Q: A methionine lies on one of the target's strands, next to an arginine and close to a helix bearing both greasy and acidic side chains. This is the site, on a bacterial DUF1175 domain-containing protein.

The target: MLITMVAGQLSEAPGTQSEPSRALLRRIIGETAVAQLENVDPSWQPEQRDCAGLIRFAYRAAYKALAPEKVARGLWRDNRGRRVAFADAETLVTSNFTLLGRGPETLDQVESGDVIAFRHHALSASGPVFHLMLVLRADDPAHGDAHVIYHPGSPGAELRMGALRDLLKDAPHEWRPASDNPFFLGFFRYREWIHD

The starting minibinder, 78 residues long: MAVLNKKTVEKIYKKLDGKDKKAAEKMLDKAAKYSKKDGILQKSIKTFKKWLKKKDSDKSKNAKYALLYMLLKFAARP

A model of the two together, with the target as the first chain:
């Protein structure tokens, strides 16, 4: 058939229209993560129920809903830049997320889907231990504070949720996302949401 | 009936954080009714209300923050 000439029927921005809404991705990531607090989804494999596994599960759910071809090709990049389905905590931080900052000014810039990262020096042959927390922010700035949700890392542990500013005051010092904590790497954003 | 908005959510949070738990529970019941088109939110409010009653536990603290987050998101919907 001939090219359609109906006004308003020419949707010729397929590349930009195929890009999922970042705001909607952030919402699904946050909703998915909080849903695991109430009831853990059976499709979240038990062996991946750890700090990095929460990040992977929430991101996979969002992209499966809005851009499943990206999931099929490999949602993450390894340390050589190849697309892969799985990235551990270190690879997430170093190859898939970009540092936003470590200072207190960054607290007002973080949004749902951003990640707080810590690296504790290895006291064993296993190497450094990374810990990741997922940032949540409601669309309404009523309280002005971001929340965090994370898996503590140990098998069978319950997810934990809190306010970011309370974490700064009440967490053990080595787990505070504060610039004077040498274990705190910073606040990170998914690399593909930052233009280069 | 009052609309579930930012000010109402702040009031719920303050009562959850303070001494007036009965008032907070009544406001959460009203919030559940106002979210009747969102069955997942209604179910989550009821679940986390139960967790708030748990004796000194991470579940109670988690429930407070989860409720605050979800209600703020609902109130921010266009």
């Amino acid at each position: 058939m001939l090219i359609t000439m109906v006004a308003g029927q020419l949707s010729e921005a397929p590349g930009t229209q195929s890009e999922p809404s970042r705001a909607l991705l952030r919402r699904i990531i946050g909703e998915t993560a909080v849903a695991q607090l109430e009831n853990v989804d059976p499709s979240w494999q038990p062996e991946q129920r750890d700090c990095a596994g929460l990040i992977r599960f929430a991101y996979r759910a969002a992209y499966k809903a809005l851009a499943p071809e990206k999931v099929a090709r490999g949602l993450w990049r390894d340390n050589r830049g190849r697309r892969v389905a799985f990235a551990d905590a270190e690879t997430l931080v170093t190859s898939n997320f970009t540092l936003l900052g470590r200072g207190p000014e960054t607290l007002d810039q973080v949004e749902s889907g951003d990640v707080i990262a810590f690296r504790h020096h290895a006291l064993s042959a296993s190497g450094p231990v990374f810990h990741l927390m997922l940032v949540l922010r409601a669309d309404d700035p009523a309280h002005g504070d971001a929340h965090v949700i994370y898996h503590p890392g140990s098998p069978g542990a319950e997810l934990r949720m809190g306010a970011l500013r309370d974490l700064l005051k009440d967490a053990p010092h080595e787990w505070r996302p504060a610039s004077d904590n040498p274990f705190f790497l910073g606040f990170f954003r998914y690399r593909e949401w930052i233009h280069d | 009936m009052a609309v579930l908005n930012k000010k109402t959510v702040e009031k719920i949070y303050k009562k959850l954080d303070g001494k007036d738990k009965k008032a907070a529970e009544k406001m959460l019941d009203k919030a559940a009714k106002y979210s009747k088109k969102d069955g997942i939110l209604q179910k989550s409010i009821k679940t986390f209300k139960k967790w708030l009653k748990k004796k000194d536990s991470d579940k109670s603290k988690n429930a407070k923050y989860a409720l605050l987050y979800m209600l703020l998101k609902f109130a921010a919907r266009p």

How do they meet?

A: Mainly through the binder's third and fourth helices, which lie against that methionine, M161, and the target helix carrying V34, L37 and E38. Every structure and effect here is predicted, and none is measured.

Q: In the binder's fourth helix, L72 rests on target H143, and K73 touches A138 and forms a salt bridge with E31. Do L72→A and K73→S leave binding unchanged?

A: No, predicted binding goes up, and this becomes the working design. A72 grazes target A138 and D139, S73 hydrogen-bonds to E31, and binder Y69 and M70 gain contacts along the target helix. Shorter side chains may let the helices settle together, though neither mutation can take sole credit.

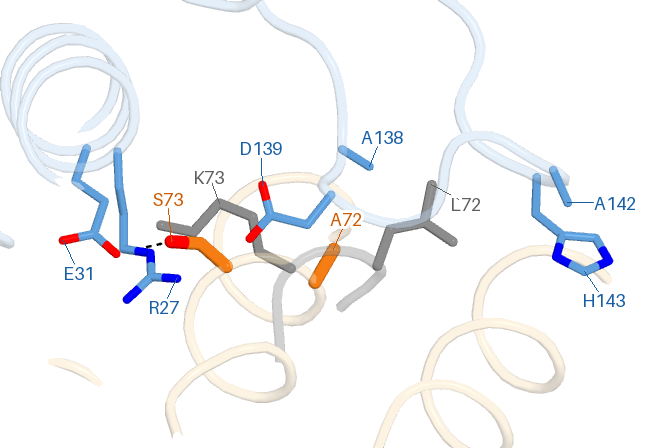
L72→A and K73→S near target E31, A138 and H143, with old side chains gray, new ones orange and target residues blue. Here and below, any dashes link polar atoms that lie close in one sampled model; the text follows the consensus of the predictions, so the two can differ.

Q: Third-helix F48 covers target L37 and E38, while fourth-helix A66 brushes V34, L37 and M161. Say whether F48→K with A66→V hurts or helps.

A: It hurts predicted binding badly, leaving no reliable pose. Burying lysine against a greasy patch could be responsible, as could crowding by valine.

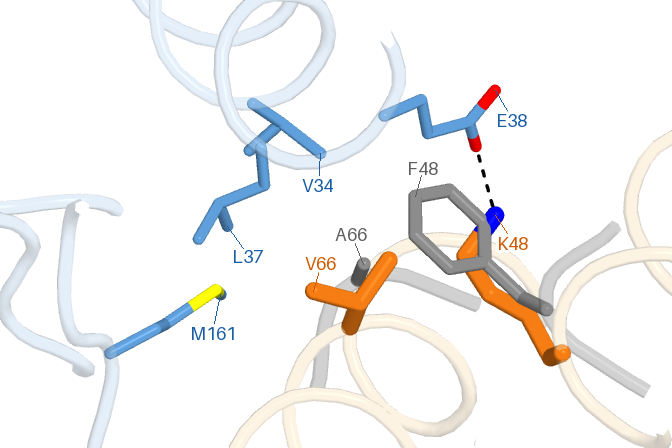
F48→K and A66→V near target V34, L37, E38 and M161.

Q: Binder N62, in the fourth helix, touches target L37 and hydrogen-bonds to the backbone of L159 and M161. A72 makes only glancing contact. Do N62→S and A72→L tend to improve or spoil binding?

A: They seem to do neither in the prediction, so the working design stays. S62 keeps L37 and the M161 bond but loses L159, while L72 reaches A138 and H143. Small effects may cancel.

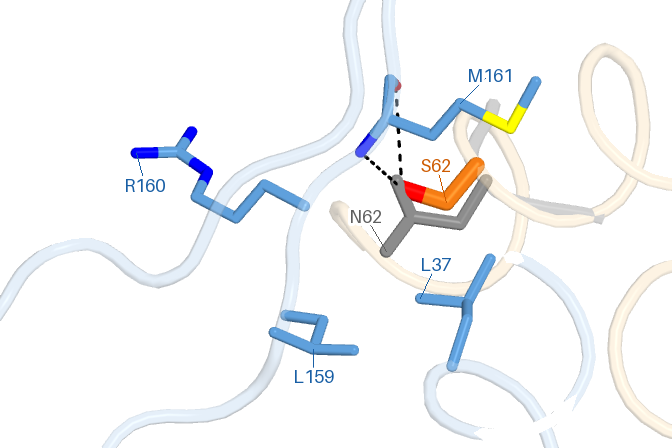
N62→S beside target L37, L159, R160 and M161.

Q: First-helix E10 has no lasting target contact, and fourth-helix Y65 spreads over H147, M161, G162 and A163. Gain, loss or no change from E10→D with Y65→K?

A: A large predicted loss, with no dependable pose. Position 65 is the likelier cause, since a flexible, charged lysine may fit that strand surface poorly, but the pair is not separated.

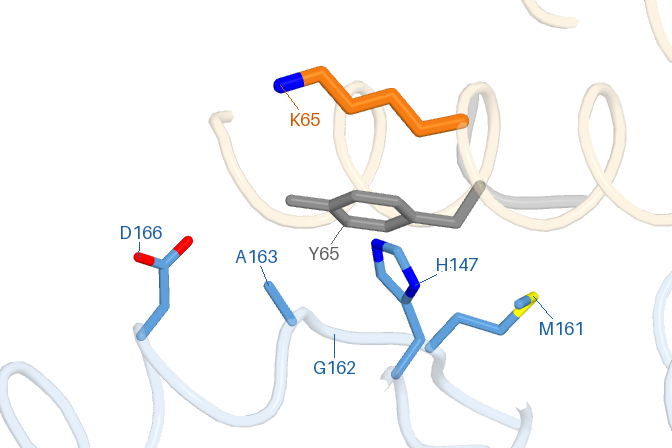
Y65→K laid onto the earlier design's pose, near target H147, M161 and A163.

Q: Third-helix I40 touches the target's N-terminal M1. Does I40→M leave binding unchanged?

A: Yes, essentially unchanged as modelled, and it is not kept. M40 holds no steady contact, suggesting that the touch on M1 matters little.

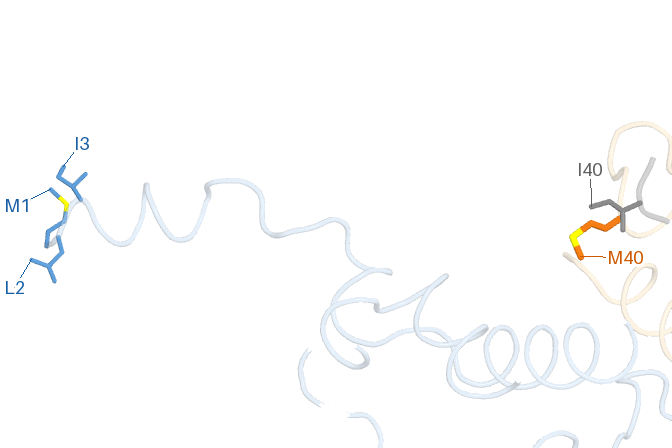
I40→M near target M1, L2 and I3.

Q: Binder A66 only skims target V34, L37 and M161. Say whether A66→S alone hurts or helps.

A: It hurts greatly in the prediction, and no convincing pose remains. Serine adds just a hydroxyl, but this snug, greasy pocket probably offers it no hydrogen-bond partner.

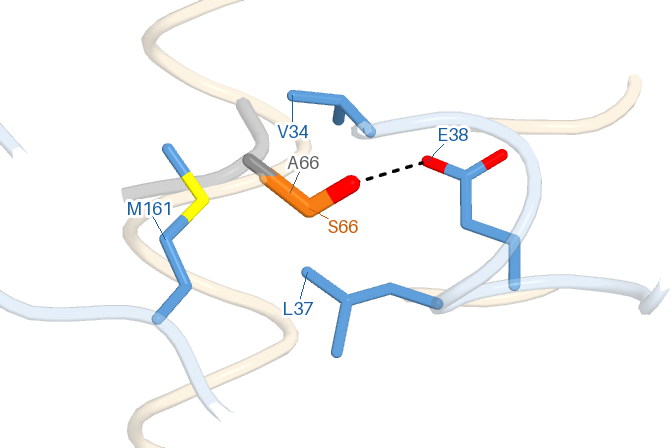
A66→S among target V34, L37 and M161.

Q: Early in the fourth helix, D58 forms a salt bridge with target R160, and K59 with E158. Do D58→G and K59→G tend to improve or spoil binding?

A: They are predicted to spoil it severely, and the pose becomes uncertain. Glycine removes both charge pairs and tends to loosen helices, and either effect could explain this.

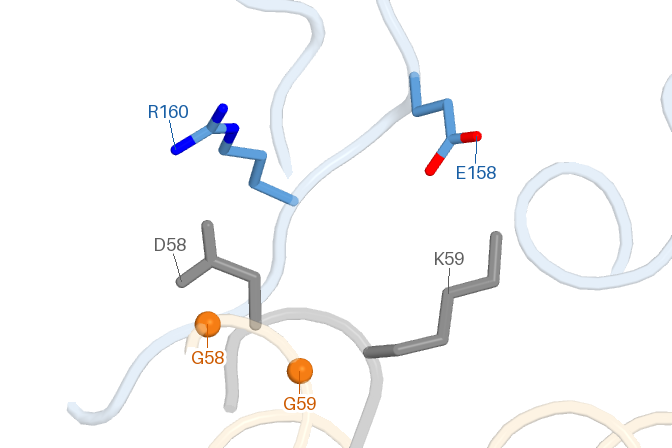
D58→G and K59→G laid onto the earlier design's pose, opposite target E158 and R160.

Q: Binder N62 still touches target L37 and bonds to the L159 and M161 backbone. Gain, loss or no change from N62→D?

A: A predicted gain, and the working design takes it. D62 keeps the M161 backbone bond, nestles against R160 and M161, and forms a salt bridge with R160, while binder D58 also presses against that arginine. Asparagine and aspartate are nearly the same size, so the added charge is the likely benefit.

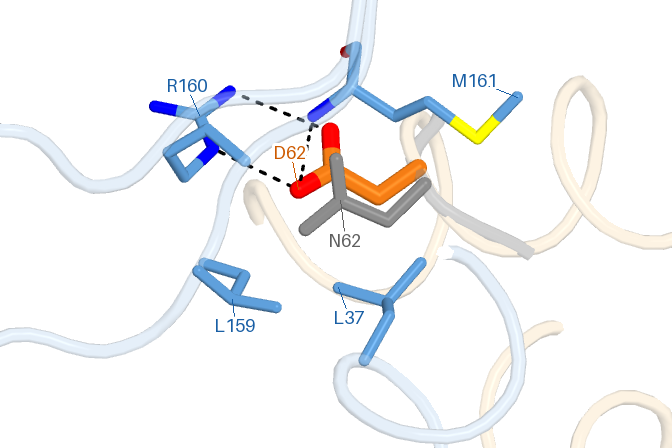
N62→D beside target L159, R160 and M161.

Q: Binder Y65 covers target H147 and M161 through A163, and here hydrogen-bonds to D166. A75, late in the same helix, has no regular partner. Do Y65→N and A75→L leave binding unchanged?

A: No, predicted binding goes up sharply, and both join the working design. N65 hydrogen-bonds to H147 and the A163 backbone while still touching M161 and G162. L75 leans on target H143, which binder E10 now hydrogen-bonds to, although D62 loses its backbone bond. A compact amide may suit the strand, and leucine may secure the loop, but their shares are unknown.

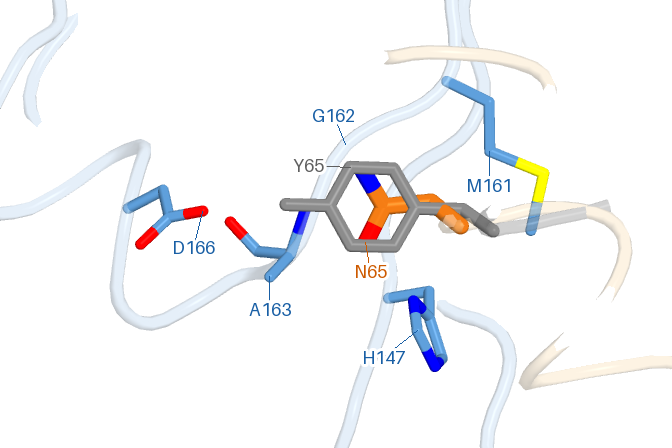
Y65→N near target H147, M161, A163 and D166.

Q: Fourth-helix L68 lies against target H147. Say whether L68→S hurts or helps this round.

A: Neither, by prediction, and leucine stays. S68 scarcely reaches H147, so that packing appears dispensable.

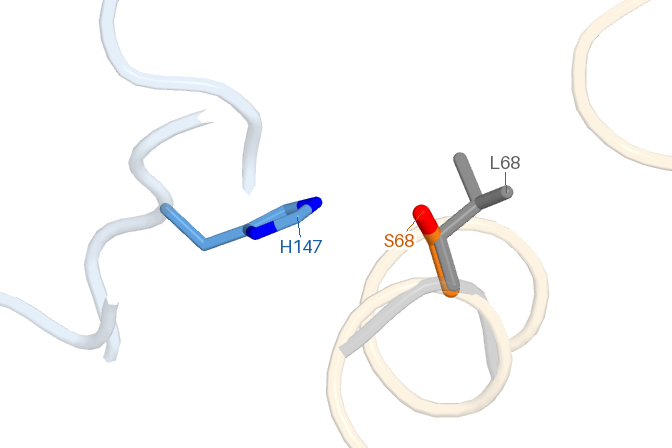
L68→S beside target H147.

Q: Binder D58 both touches target R160 and pairs with its charge, and L68 meets H147. Do D58→E and L68→S tend to improve or spoil binding?

A: They are expected to spoil it markedly. E58 keeps the salt bridge but loses the close packing, and a new bridge from binder K61 to target D166 does not compensate. Since L68→S alone is neutral, the longer acid is the likely cause, perhaps fitting R160 less snugly.

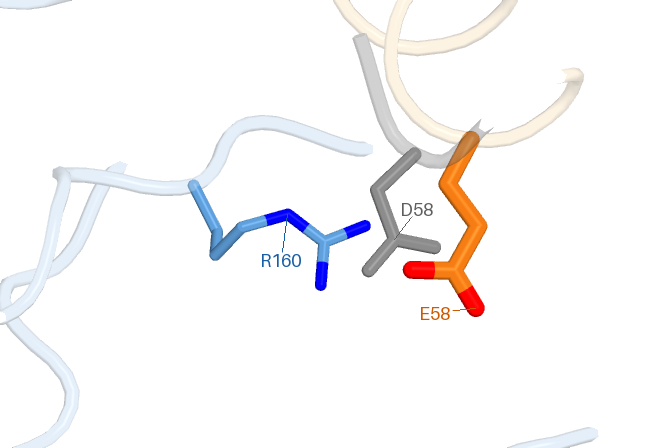
D58→E opposite target R160.

Q: Binder I40 now touches target E31, and A66 lightly meets V34, L37 and M161. Gain, loss or no change from I40→N with A66→I?

A: A predicted loss. N40 loses its contact. I66 presses into its pocket, but binder F48 lets go of V34 and L37, and T47 of E38. The bulkier side chain may prop the third helix away, though I40→N could contribute.

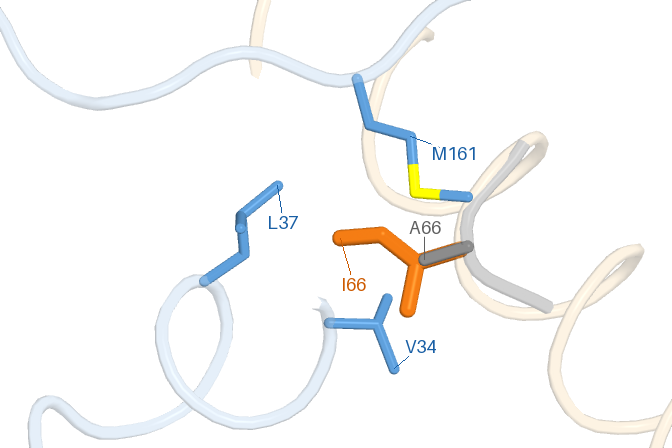
A66→I against target V34, L37 and M161.

Q: With binder I40 still against target E31, does I40→L leave binding unchanged?

A: Yes, the prediction is about the same, and isoleucine stays. L40 also touches E31, so the exact shape seems unimportant here.

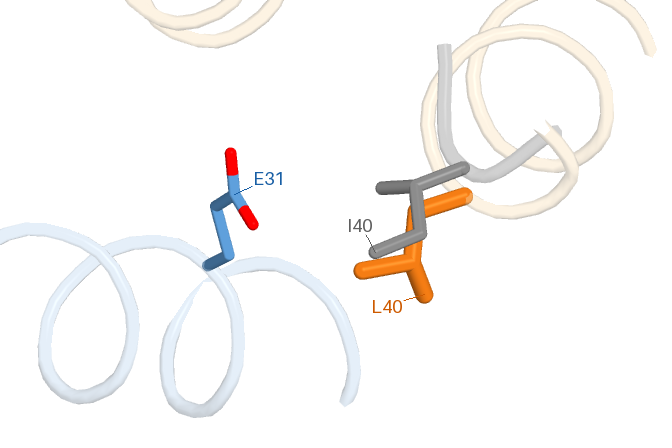
I40→L beside target E31.

Q: Binder A31, in the second helix, makes no sustained target contact, while fourth-helix M70 spans target E31 and V34. Say whether A31→I with M70→L hurts or helps.

A: It hurts predicted binding. L70 keeps V34, but both it and binder I40 lose E31. Leucine may lack methionine's reach, or I31, still clear of the target, may disturb the binder's own packing.

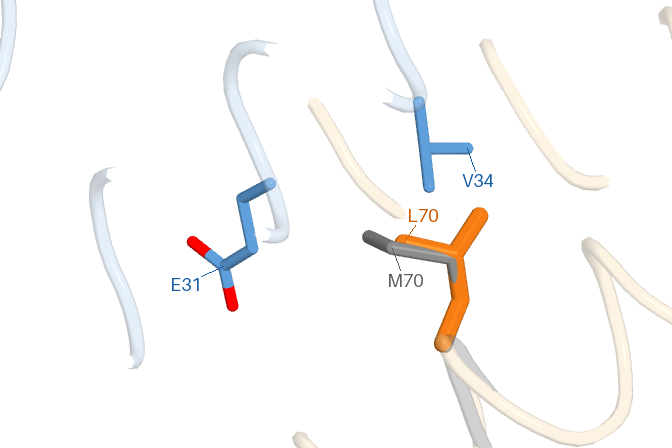
M70→L near target E31 and V34.

Q: Binder L68 remains against target H147. Does L68→D tend to improve or spoil binding?

A: It is predicted to spoil it heavily. D68 hardly touches H147, and binder N65 loses its hydrogen bond to that histidine. Because serine is tolerated, the negative charge is a likelier problem than the missing bulk.

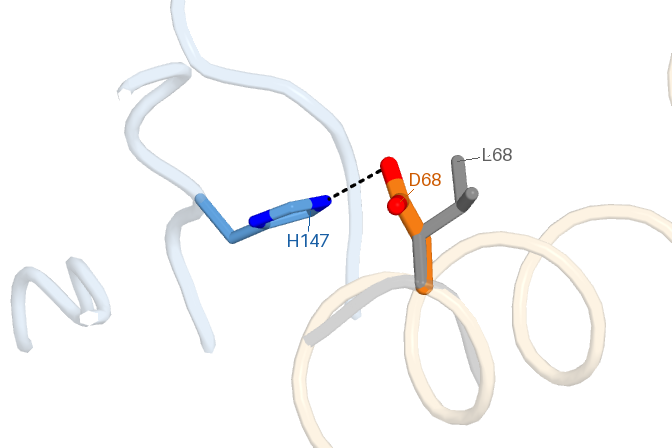
L68→D beside target H147.

Q: Binder I40 touches target E31, and A76, at the fourth helix's end, touches D139. Gain, loss or no change from I40→L with A76→S?

A: No real change is predicted, and neither is kept. Both contacts persist, and this edge position probably leaves room for a hydroxyl.

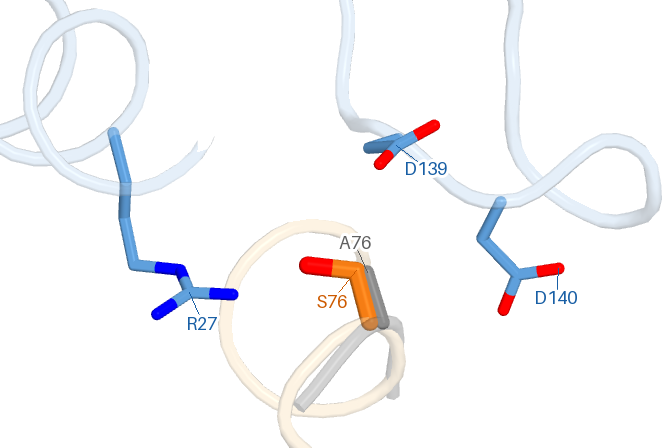
A76→S near target R27, D139 and D140.

Q: Which design comes out best overall?

A: The one carrying N62→D, Y65→N, L72→A, K73→S and A75→L. It is predicted to bind far better than the start, with a confidently modelled interface.

Its sequence: MAVLNKKTVEKIYKKLDGKDKKAAEKMLDKAAKYSKKDGILQKSIKTFKKWLKKKDSDKSKDAKNALLYMLASFLARP

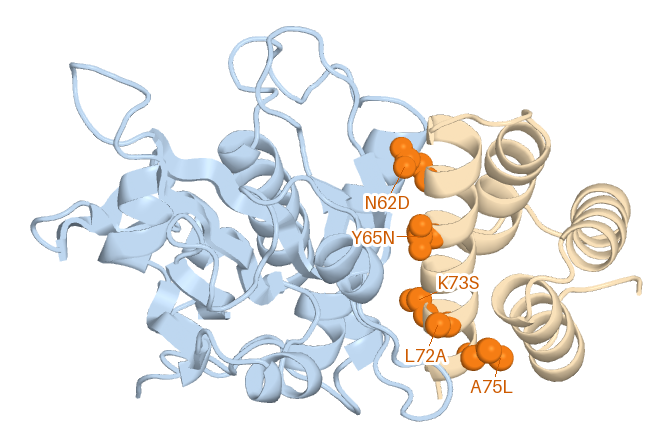
The whole final complex, with the target pale blue, the binder pale orange and side chains that differ from the start as orange spheres.

Q: What does this target want from a binder?

A: The predictions favor short acids at binder positions 58 and 62 around target R160, with K59 facing E158. On the greasy patch of V34, L37 and M161, they favor a small, nonpolar A66, surrounded by F48, W51, Y69 and M70, although those neighbors are not tested singly. They also favor N65 bonding to H147 and the strand backbone together with L75 on H143, and a small A72 together with S73 bonding to E31. Positions 40 and 76 tolerate conservative swaps, and 68 accepts serine.

The predictions argue against a hydroxyl at 66 and an acid at 68. From paired mutations, and so less certainly, they also argue against extra bulk at 66, a longer acid at 58, glycines at 58 and 59, and lysine at 48 or 65.